# Mutational analysis of a minibinder against MESMUL_09060

The target was the nucleoid-associated protein MESMUL_09060 from Sutterellaceae.

Target sequence: MRGNINSLMAQAAKMQQNLQRLQSELANVEVTGEAGSGAVKVTMTCKYVCKQIQIDPSLYDEDRDMIEDLVTAAVNAALKEVERTTQERMKVATAGMPLPPGMRF

Starting binder sequence: NKEEKEKKLKEIEEYAEEFLDELLIIMAILMNIAKVLFSFKFEKYLAGGMSKEEAKKKIKAKKKEFISNLADWAKKELEELKKDVEELKKEVLN

Folding the sequences together gives this model.
Amino acid sequence: MRGNINSLMAQAAKMQQNLQRLQSELANVEVTGEAGSGAVKVTMTCKYVCKQIQIDPSLYDEDRDMIEDLVTAAVNAALKEVERTTQERMKVATAGMPLPPGMRF
Amino acid sequence: NKEEKEKKLKEIEEYAEEFLDELLIIMAILMNIAKVLFSFKFEKYLAGGMSKEEAKKKIKAKKKEFISNLADWAKKELEELKKDVEELKKEVLN
């Protein structure tokens, strides 16, 4: 009993430290979403701040609707990359901690 | 003798107090972990298009479930401590 709770305390403290560090670092983690074979690229932080939109100059000859659709697709791709990256880093930060029975996050 | 029994009973009480302090510390740590993890879930709900009010309601329900599970776990640990303390005191008084 006592040895078990001390082990859980040490592991929980390490996990808390890892998660606090991750929370502060995600604002600096950038991902890129693309559309149109890279003709539109959106760079976004994992705290959902858009840093840059890059549109290939060749697209300026295209219909407005096509450009708008590609930007939309690139933004949605960037949002998907934020989710994937955040979840991957959370999995690493929470790795190896056995939770008490009956508890979930 | 009487003095030796009193010393052992005091040691049992100190063990129980230390265990309780450690249990409270780990509960506080688990609460902080949960706050961070629920903040990530809240952000994910908003990014998926959920309204702020819907996301708050869903997170509130998850927090309630977590608090209930944490309380149940702590109650089980306290009941086991009580049993251990009673057994140790019984051995000293016999």

All structures and binding outcomes described here were predicted by computation, and none was measured in an assay.

## 1. Leu23Trp/Ile29Leu/Leu37Tyr

In the binder's first helix, Leu23 grazed target Ile5, Ile29 lay against target Ala12, Ala13 and Gln16, and Leu37 met target Leu19 and Phe105. Placed in the starting sequence, which was the initial working design, Leu23Trp/Ile29Leu/Leu37Tyr shifted predicted binding unfavorably. The complex could not be modelled reliably, so crowding by the larger aromatic side chains remained only a possible cause.

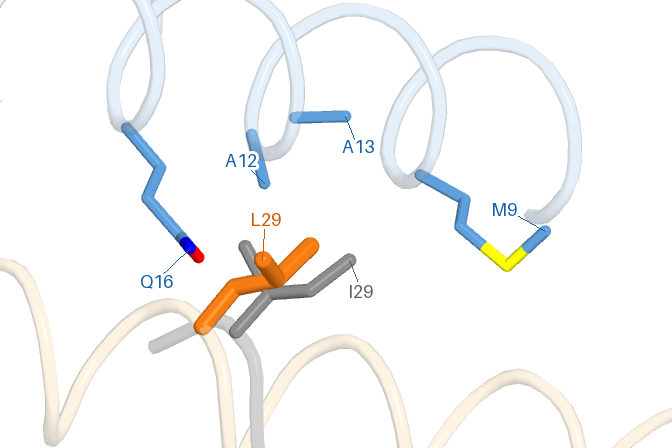
Binder mutation Ile29Leu beside target Met9, Ala12, Ala13 and Gln16, with the old side chain in gray, the new one in orange and target residues in blue. Each close-up shows one of several predicted models, with close polar atoms joined by dashes; the discussion ignores those that don't recur across predictions.

## 2. Val36Phe/Trp73Met/Glu80Tyr/Asp84Tyr

Binder Val36 rested against target Gln23. On the binder's second helix, Trp73 contacted target Pro100 and Met103, while Glu80 and, faintly, Asp84 touched target Met1. The variant's predicted binding was judged worse than the working design's. No dependable binding geometry emerged to show which mutation was responsible.

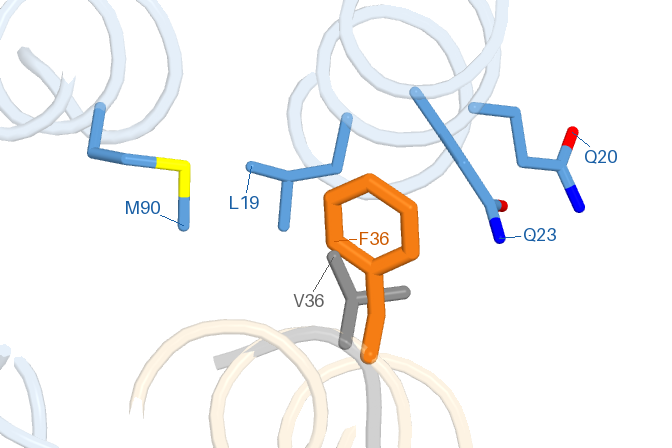
Binder mutation Val36Phe with target Leu19, Gln20, Gln23 and Met90.

## 3. Val36Ile

Binder Val36, the neighbor of target Gln23, was lengthened by one carbon. On this prediction, Val36Ile would make binding much stronger, and the variant became the working design. Ile36 reached target Leu19 and Gln20, and binder Ile33 gained target Met97, although binder Tyr15 loosened from target Arg2. The extra carbon probably buried more nonpolar surface against the target helix while preserving valine's branched shape.

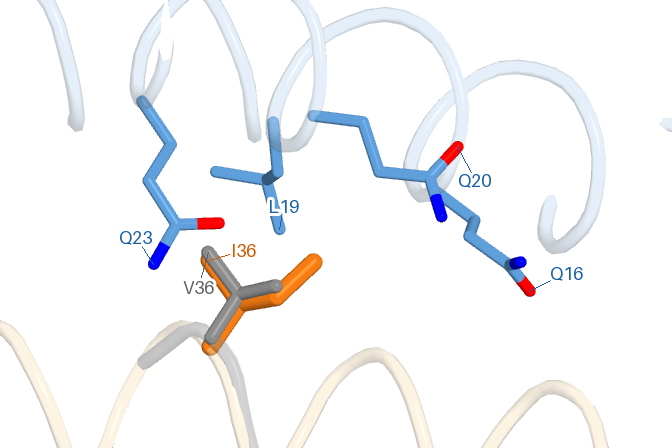
Binder mutation Val36Ile with target Gln16, Leu19, Gln20 and Gln23.

## 4. Ile29Gly/Ala47Leu/Glu80Asp

Binder Ile29 covered target Ala12, Ala13 and Gln16, Ala47 touched target Tyr48, and Glu80 now only brushed target Met1. Relative to the working design, the combination was predicted to be highly detrimental to binding. Leu47 added target Leu79 and Asp80 had no lasting contact, while Gly29 kept only a trace of contact with target Gln16. Glycine removes packing surface and destabilizes helices, making it a plausible, though not isolated, cause.

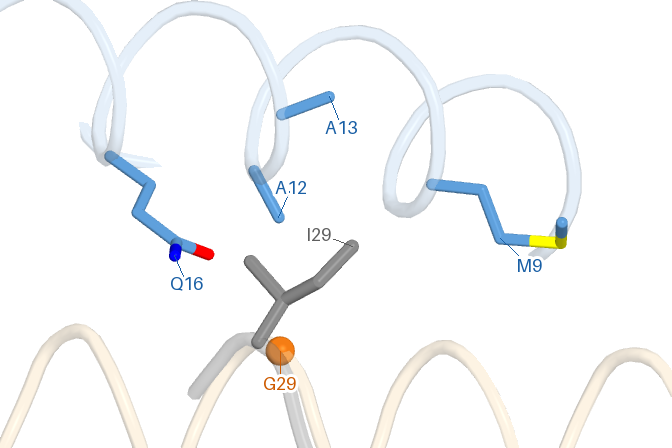
Binder mutation Ile29Gly with target Met9, Ala12, Ala13 and Gln16.

## 5. Tyr15Thr/Glu43Pro/Leu70Arg

Binder Tyr15 skimmed target Arg2, Glu43 formed a salt bridge with target Lys47, and Leu70 leaned on target Met103. The predicted effect of the three mutations was much weaker binding. Thr15 remained marginal, Pro43 exchanged the salt bridge for contact with target Tyr48, and Arg70 stayed beside target Met103. A proline within the helix and a charge against methionine may both have been costly.

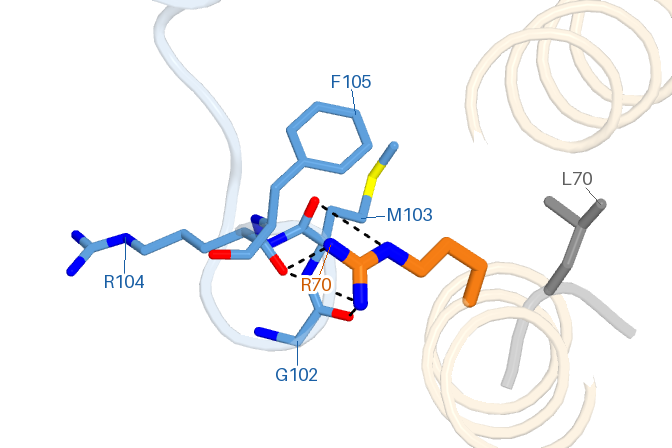
Binder mutation Leu70Arg with target Gly102, Met103, Arg104 and Phe105.

## 6. Ile29Tyr/Ile36Val/Leu70Tyr

Binder Ile29 faced target Ala12, Ala13 and Gln16, Ile36 met target Leu19 and Gln20, and Leu70 met target Met103. The variant was expected to bind far less tightly than the working design. Tyr29 added target Met9 and Tyr70 retained target Met103, but Val36 fell back to target Gln23. Reversing the earlier gain at position 36 probably explained much of the decline.

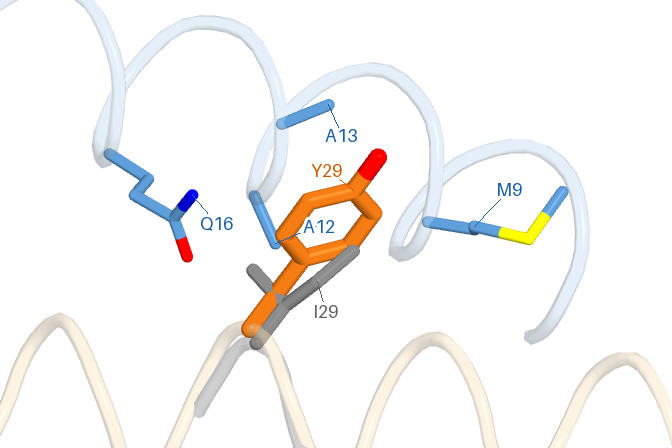
Binder mutation Ile29Tyr with target Met9, Ala12, Ala13 and Gln16.

## 7. Asn32Ser/Ala34Ile/Leu37Phe/Lys44Gln

Binder Asn32 touched target Gln16, Ala34 and Leu37 shared target Phe105, Leu37 also met target Leu19, and Lys44 grazed target Glu83 and Gln87. Together, the mutations moved predicted binding in an unfavorable direction. Ser32 hydrogen-bonded to target Gln16, Ile34 kept target Phe105, and Gln44 remained peripheral. Phe37 traded target Leu19 for Met90, suggesting that the ring fitted this site less well than leucine, though it was not tested alone.

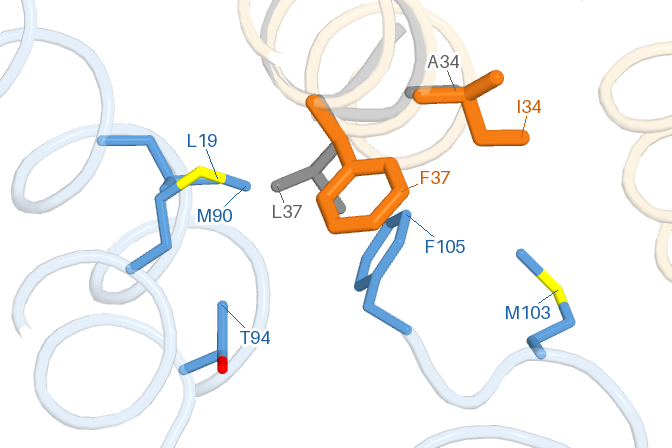
Binder mutations Leu37Phe and Ala34Ile with target Leu19, Met90, Thr94, Met103 and Phe105.

## 8. Phe19Tyr/Ile29Tyr/Trp73Ile/Glu80Leu

Binder Phe19 and, weakly, Glu80 contacted target Met1, Ile29 lay over target Ala12, Ala13 and Gln16, and Trp73 met target Pro100. Compared with the working design, this variant was judged a poorer binder in the model. Tyr19 moved to target Ile5, Tyr29 and Ile73 kept their predecessors' partners, and Leu80 found none. Binder Ile33 and Ala34 both lost target Phe105, so a looser hold on the target's terminal loop may have contributed.

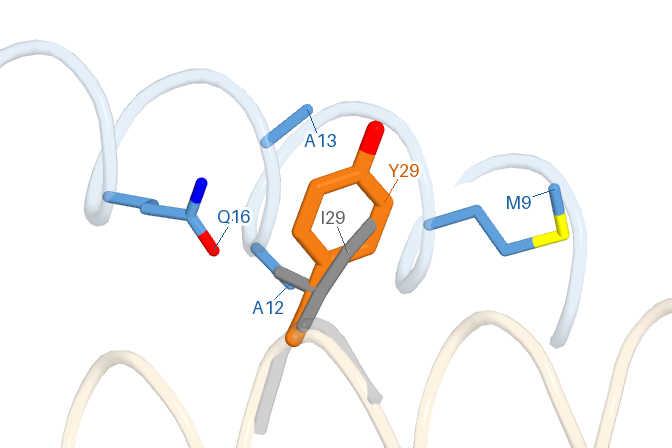
Binder mutation Ile29Tyr with target Met9, Ala12, Ala13 and Gln16.

## 9. Ile29Lys

Lysine replaced binder Ile29 over target Ala12, Ala13 and Gln16. By this prediction, Ile29Lys would weaken binding considerably. Of those partners, Lys29 retained only Ala13. The flexible, charged side chain presumably covered this uncharged patch poorly, with no acidic partner to repay the cost of shedding water.

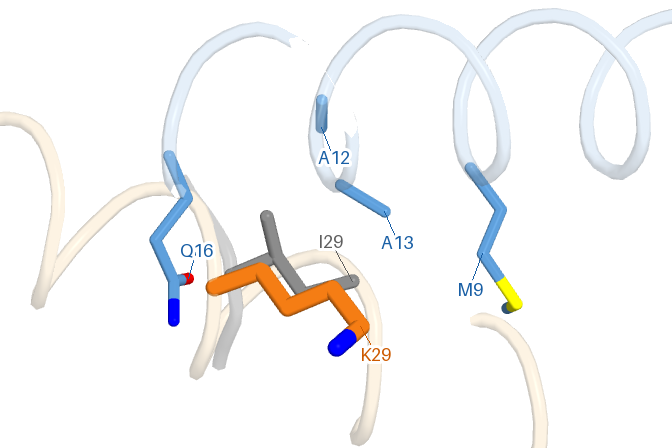
Binder mutation Ile29Lys with target Met9, Ala12, Ala13 and Gln16.

## 10. Glu80Asp

Binder Glu80, in fleeting contact with target Met1, was shortened to aspartate. The mutation was expected to be neutral for binding, and the working design was kept. Asp80 merely brushed target Arg2, consistent with a position at the edge of the interface. This also made Glu80Asp an unlikely cause of the decline in variant 4.

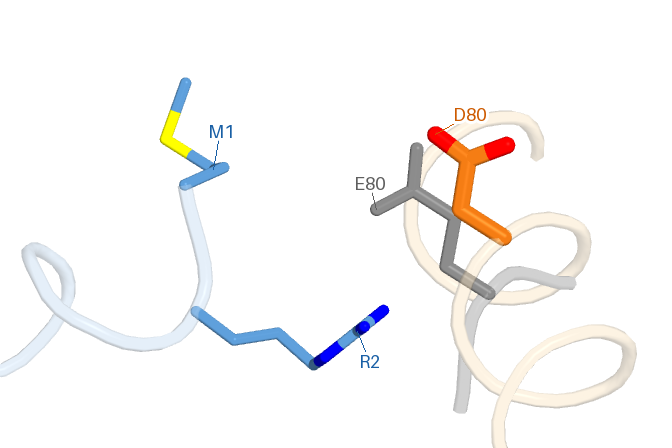
Binder mutation Glu80Asp with target Met1 and Arg2.

## 11. Ile25Lys

Binder Ile25 lay against target Met9. The computed effect of Ile25Lys was weaker binding. Lys25 still reached target Met9, but a charged side chain was probably a poorer partner for methionine. Binder Asn69 also lost its hydrogen bond to the backbone of target Gly102, a distant change with no evident explanation.

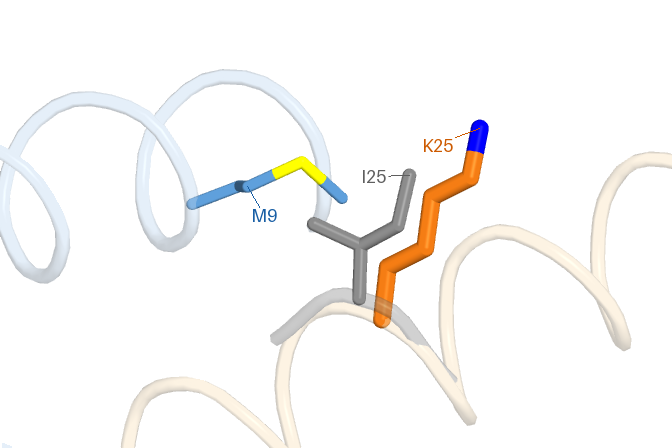
Binder mutation Ile25Lys with target Met9.

## 12. Leu23Phe/Leu70Thr/Glu77Thr/Glu80Asp

Binder Leu23 contacted target Ile5 and Leu70 contacted target Met103, while Glu77 and Glu80 skimmed target Met1. The variant was predicted to bind less tightly than the working design. Phe23 only grazed target Ile5, and the other new residues made no persistent target contact. Since Glu80Asp alone had been neutral, reduced hydrophobic packing at positions 23 and 70 seemed the likelier cause.

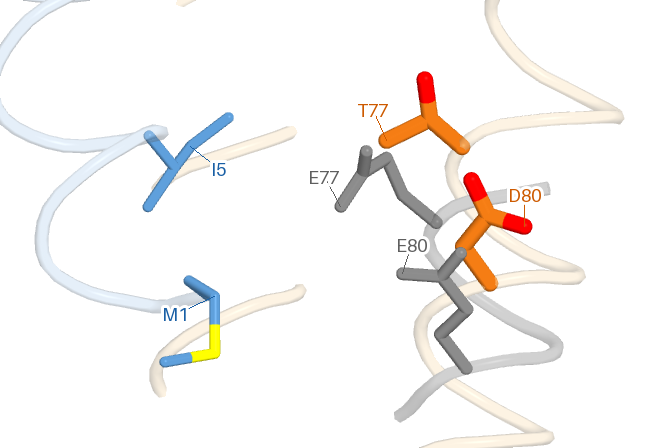
Binder mutations Glu77Thr and Glu80Asp with target Met1 and Ile5.

## 13. Glu22Asn/Ile25Lys/Ile29Tyr/Glu80Leu

Binder Glu22 and Ile25 flanked target Met9, Ile29 covered target Ala12, Ala13 and Gln16, and Glu80 brushed target Met1. In the working design, these mutations shifted computed binding unfavorably. Asn22 and Lys25 kept target Met9, Tyr29 joined them, and Leu80 settled against target Met1. The contacts did not explain the loss, but Ile25Lys had already been unfavorable alone.

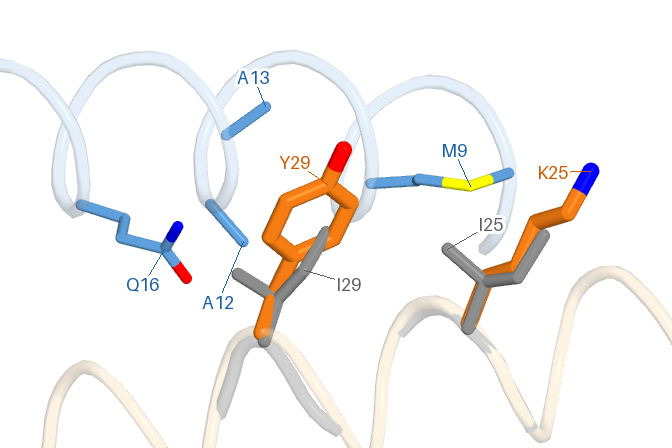
Binder mutations Ile29Tyr and Ile25Lys with target Met9, Ala12, Ala13 and Gln16.

## 14. Tyr15Lys/Glu18Pro/Asn32Asp/Glu43Gln

Binder Tyr15 grazed target Arg2, and Asn32 touched target Gln16. Binder Glu18 and Glu43 formed salt bridges with target Arg2 and Lys47, respectively. The variant's predicted binding was judged equivalent to that of the working design, which was retained. Both salt bridges disappeared, but Asp32 hydrogen-bonded to target Gln16 and Gln20, and Lys15 made a backbone hydrogen bond with target Arg2. Either gains offset losses or these polar contacts mattered little.

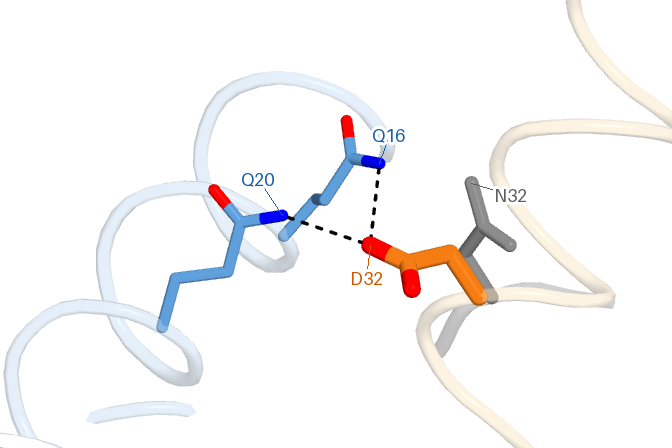
Binder mutation Asn32Asp with target Gln16 and Gln20.

## 15. Ile36Asn/Glu43Tyr/Trp73Phe

Binder Ile36 met target Leu19 and Gln20, Glu43 paired with target Lys47, and Trp73 rested on target Pro100. According to the prediction, this combination would make binding far weaker. The model could not place the variant on the target with confidence. A polar asparagine at the sensitive position 36 was a reasonable suspect, but its effect was not isolated.

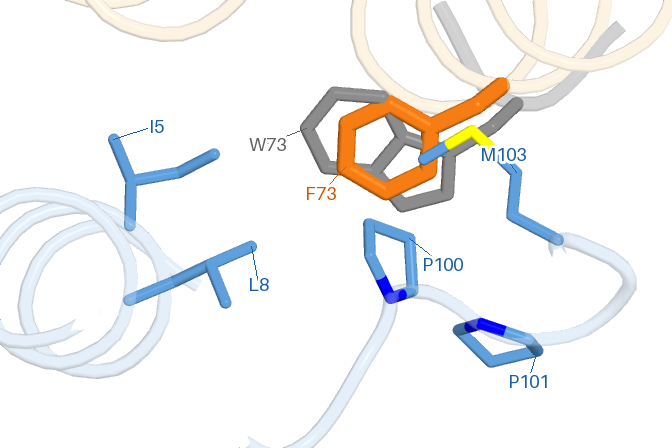
Binder mutation Trp73Phe, laid onto the earlier design's pose, with target Ile5, Leu8, Pro100, Pro101 and Met103.

## 16. Ile29Trp

Tryptophan replaced binder Ile29 against target Ala12, Ala13 and Gln16. Relative to the working design, Ile29Trp was predicted to be strongly detrimental to binding. Trp29 gained target Met9 but, like Lys29, gave up target Gln16. Hydrophobicity alone was apparently insufficient, and the broad double ring may have fitted this surface badly.

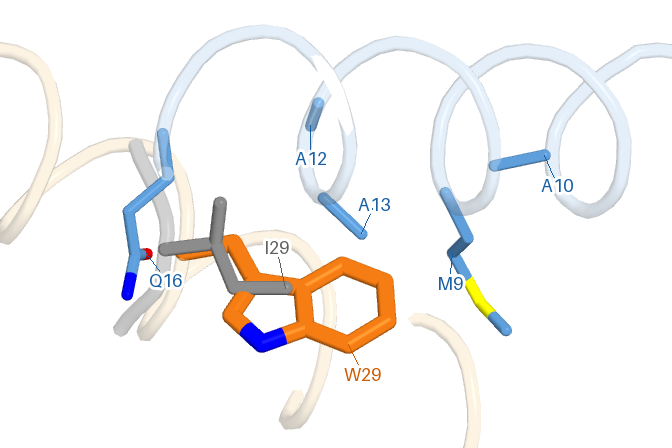
Binder mutation Ile29Trp with target Met9, Ala10, Ala12, Ala13 and Gln16.

## 17. Ile26Thr/Ile29Tyr/Glu43Asp/Lys44Arg

Binder Ile26 touched target Leu8 and Met9, and Ile29 covered target Ala12, Ala13 and Gln16. Binder Glu43 paired with target Lys47, while Lys44 skimmed target Glu83 and Gln87. The predicted effect was stronger binding, and this variant became the working design.

Thr26 and Asp43 preserved the existing contacts, and Tyr29 added target Met9 without losing Gln16. Arg44 formed a salt bridge with target Glu83, perhaps helped by its longer reach, and binder Glu22 gained a hydrogen bond to target Asn6. Tyr29 had appeared in three unfavorable variants, so it may have depended on the smaller Thr26 one turn away, or the gain may have come from elsewhere.

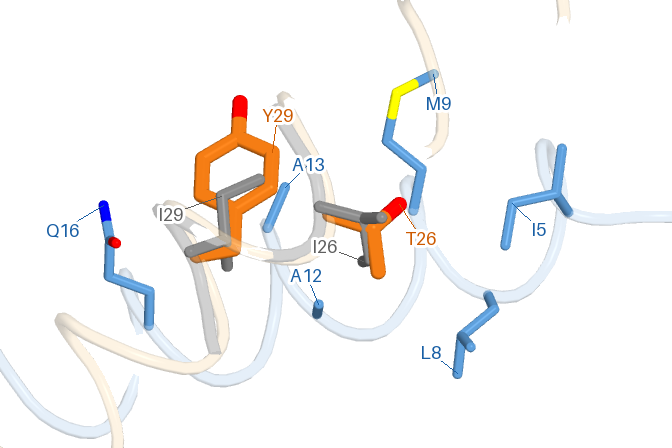
Binder mutations Ile29Tyr and Ile26Thr with target Ile5, Leu8, Met9, Ala12, Ala13 and Gln16.

## 18. Ile36Ala/Phe40Asn/Ala47Val/Phe66Leu

Binder Ile36 now spanned target Leu19, Gln20 and Gln23, and Phe40 sat among target Leu22, Gln23, Leu26 and Met90. Binder Ala47 met target Tyr48, and Phe66 met target Phe105. The variant was expected to bind much less tightly than the working design. Val47 and Leu66 kept those partners, but Ala36 only grazed target Leu19, Asn40 retained only target Met90, and the salt bridge from binder Asp43 was lost. Shrinking positions 36 and 40 together probably emptied a major hydrophobic patch.

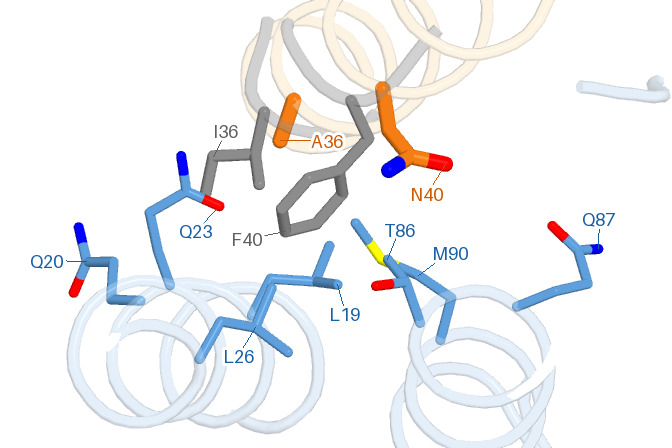
Binder mutations Phe40Asn and Ile36Ala with target Leu19, Gln20, Gln23, Leu26, Thr86, Gln87 and Met90.

## 19. Leu30Phe/Gly48Tyr/Asp84Glu

Binder Leu30 touched target Met103, Gly48 had no stable partner, and Asp84 brushed target Met1 and Arg2. These mutations shifted predicted binding favorably and were carried forward. Phe30 bridged Leu8 and Ala12 of the target helix and Pro100 and Pro101 of the target loop. Binder Ile33 exchanged target Met97 and Phe105 for Pro100, while binder Leu37 and Phe38 gained target Met103. Binder Tyr48 and Glu84 made only glancing contacts, so the Phe30 ring was the most plausible, though unproven, source of the gain.

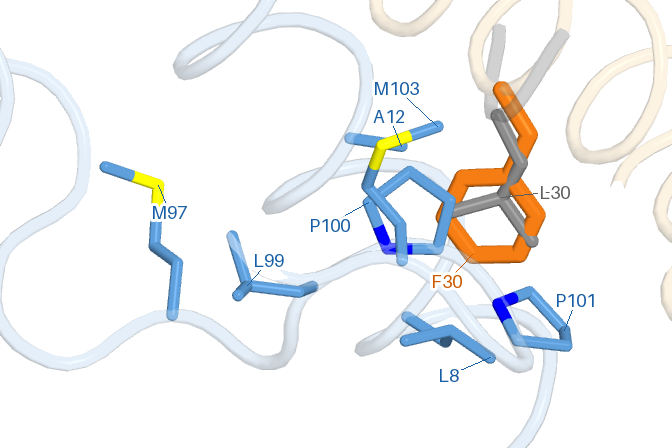
Binder mutation Leu30Phe with target Leu8, Ala12, Met97, Leu99, Pro100, Pro101 and Met103.

## The final design and the target's preferences

Variant 19 was the best design overall, combining the mutations of variants 3, 17 and 19. Its interface was modelled confidently, and its predicted binding was far better than that of the starting design.

Final binder sequence: NKEEKEKKLKEIEEYAEEFLDELLITMAYFMNIAKILFSFKFDRYLAYGMSKEEAKKKIKAKKKEFISNLADWAKKELEELKKEVEELKKEVLN

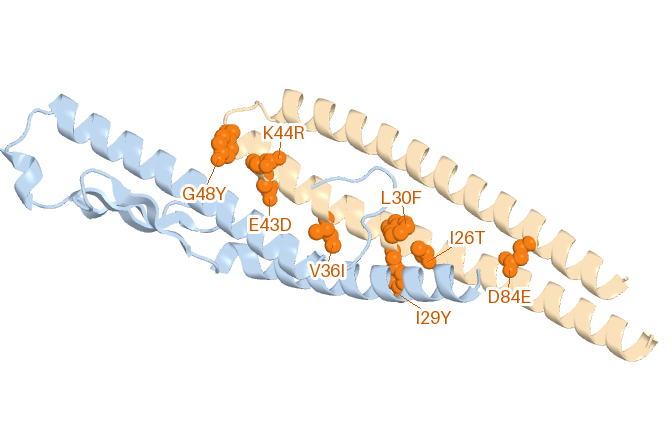
The final complex, with the target in pale blue, the binder in pale orange and side chains that differ from the start as orange spheres.

The predictions favored a largely hydrophobic binder helix laid along the target helix from Ile5 to Leu26. The clearest preference was for isoleucine at binder position 36, against target Leu19 and Gln20. Binder Ile33, Leu37 and Phe40 extended this surface, and Ile25 covered target Met9. Position 29 appeared to need an uncharged side chain spanning target Ala12, Ala13 and Gln16, either isoleucine or, in the design containing Thr26, tyrosine. Binder Phe30 linked the target helix to its proline-containing loop, which was also held by binder Phe66, Leu70 and Trp73.

At the margins, the favored design matched charges, setting binder Glu18, Asp43 and Arg44 against target Arg2, Lys47 and Glu83. These pairs seemed more negotiable than the core, and position 80 accepted either acidic residue.

The predictions argued directly against lysine at binder positions 25 and 29 and tryptophan at 29. Evidence from combined mutations also disfavored glycine at 29, small or polar residues at 36 and 40, aromatic replacements at 23 and 37, and loss of leucine at 70.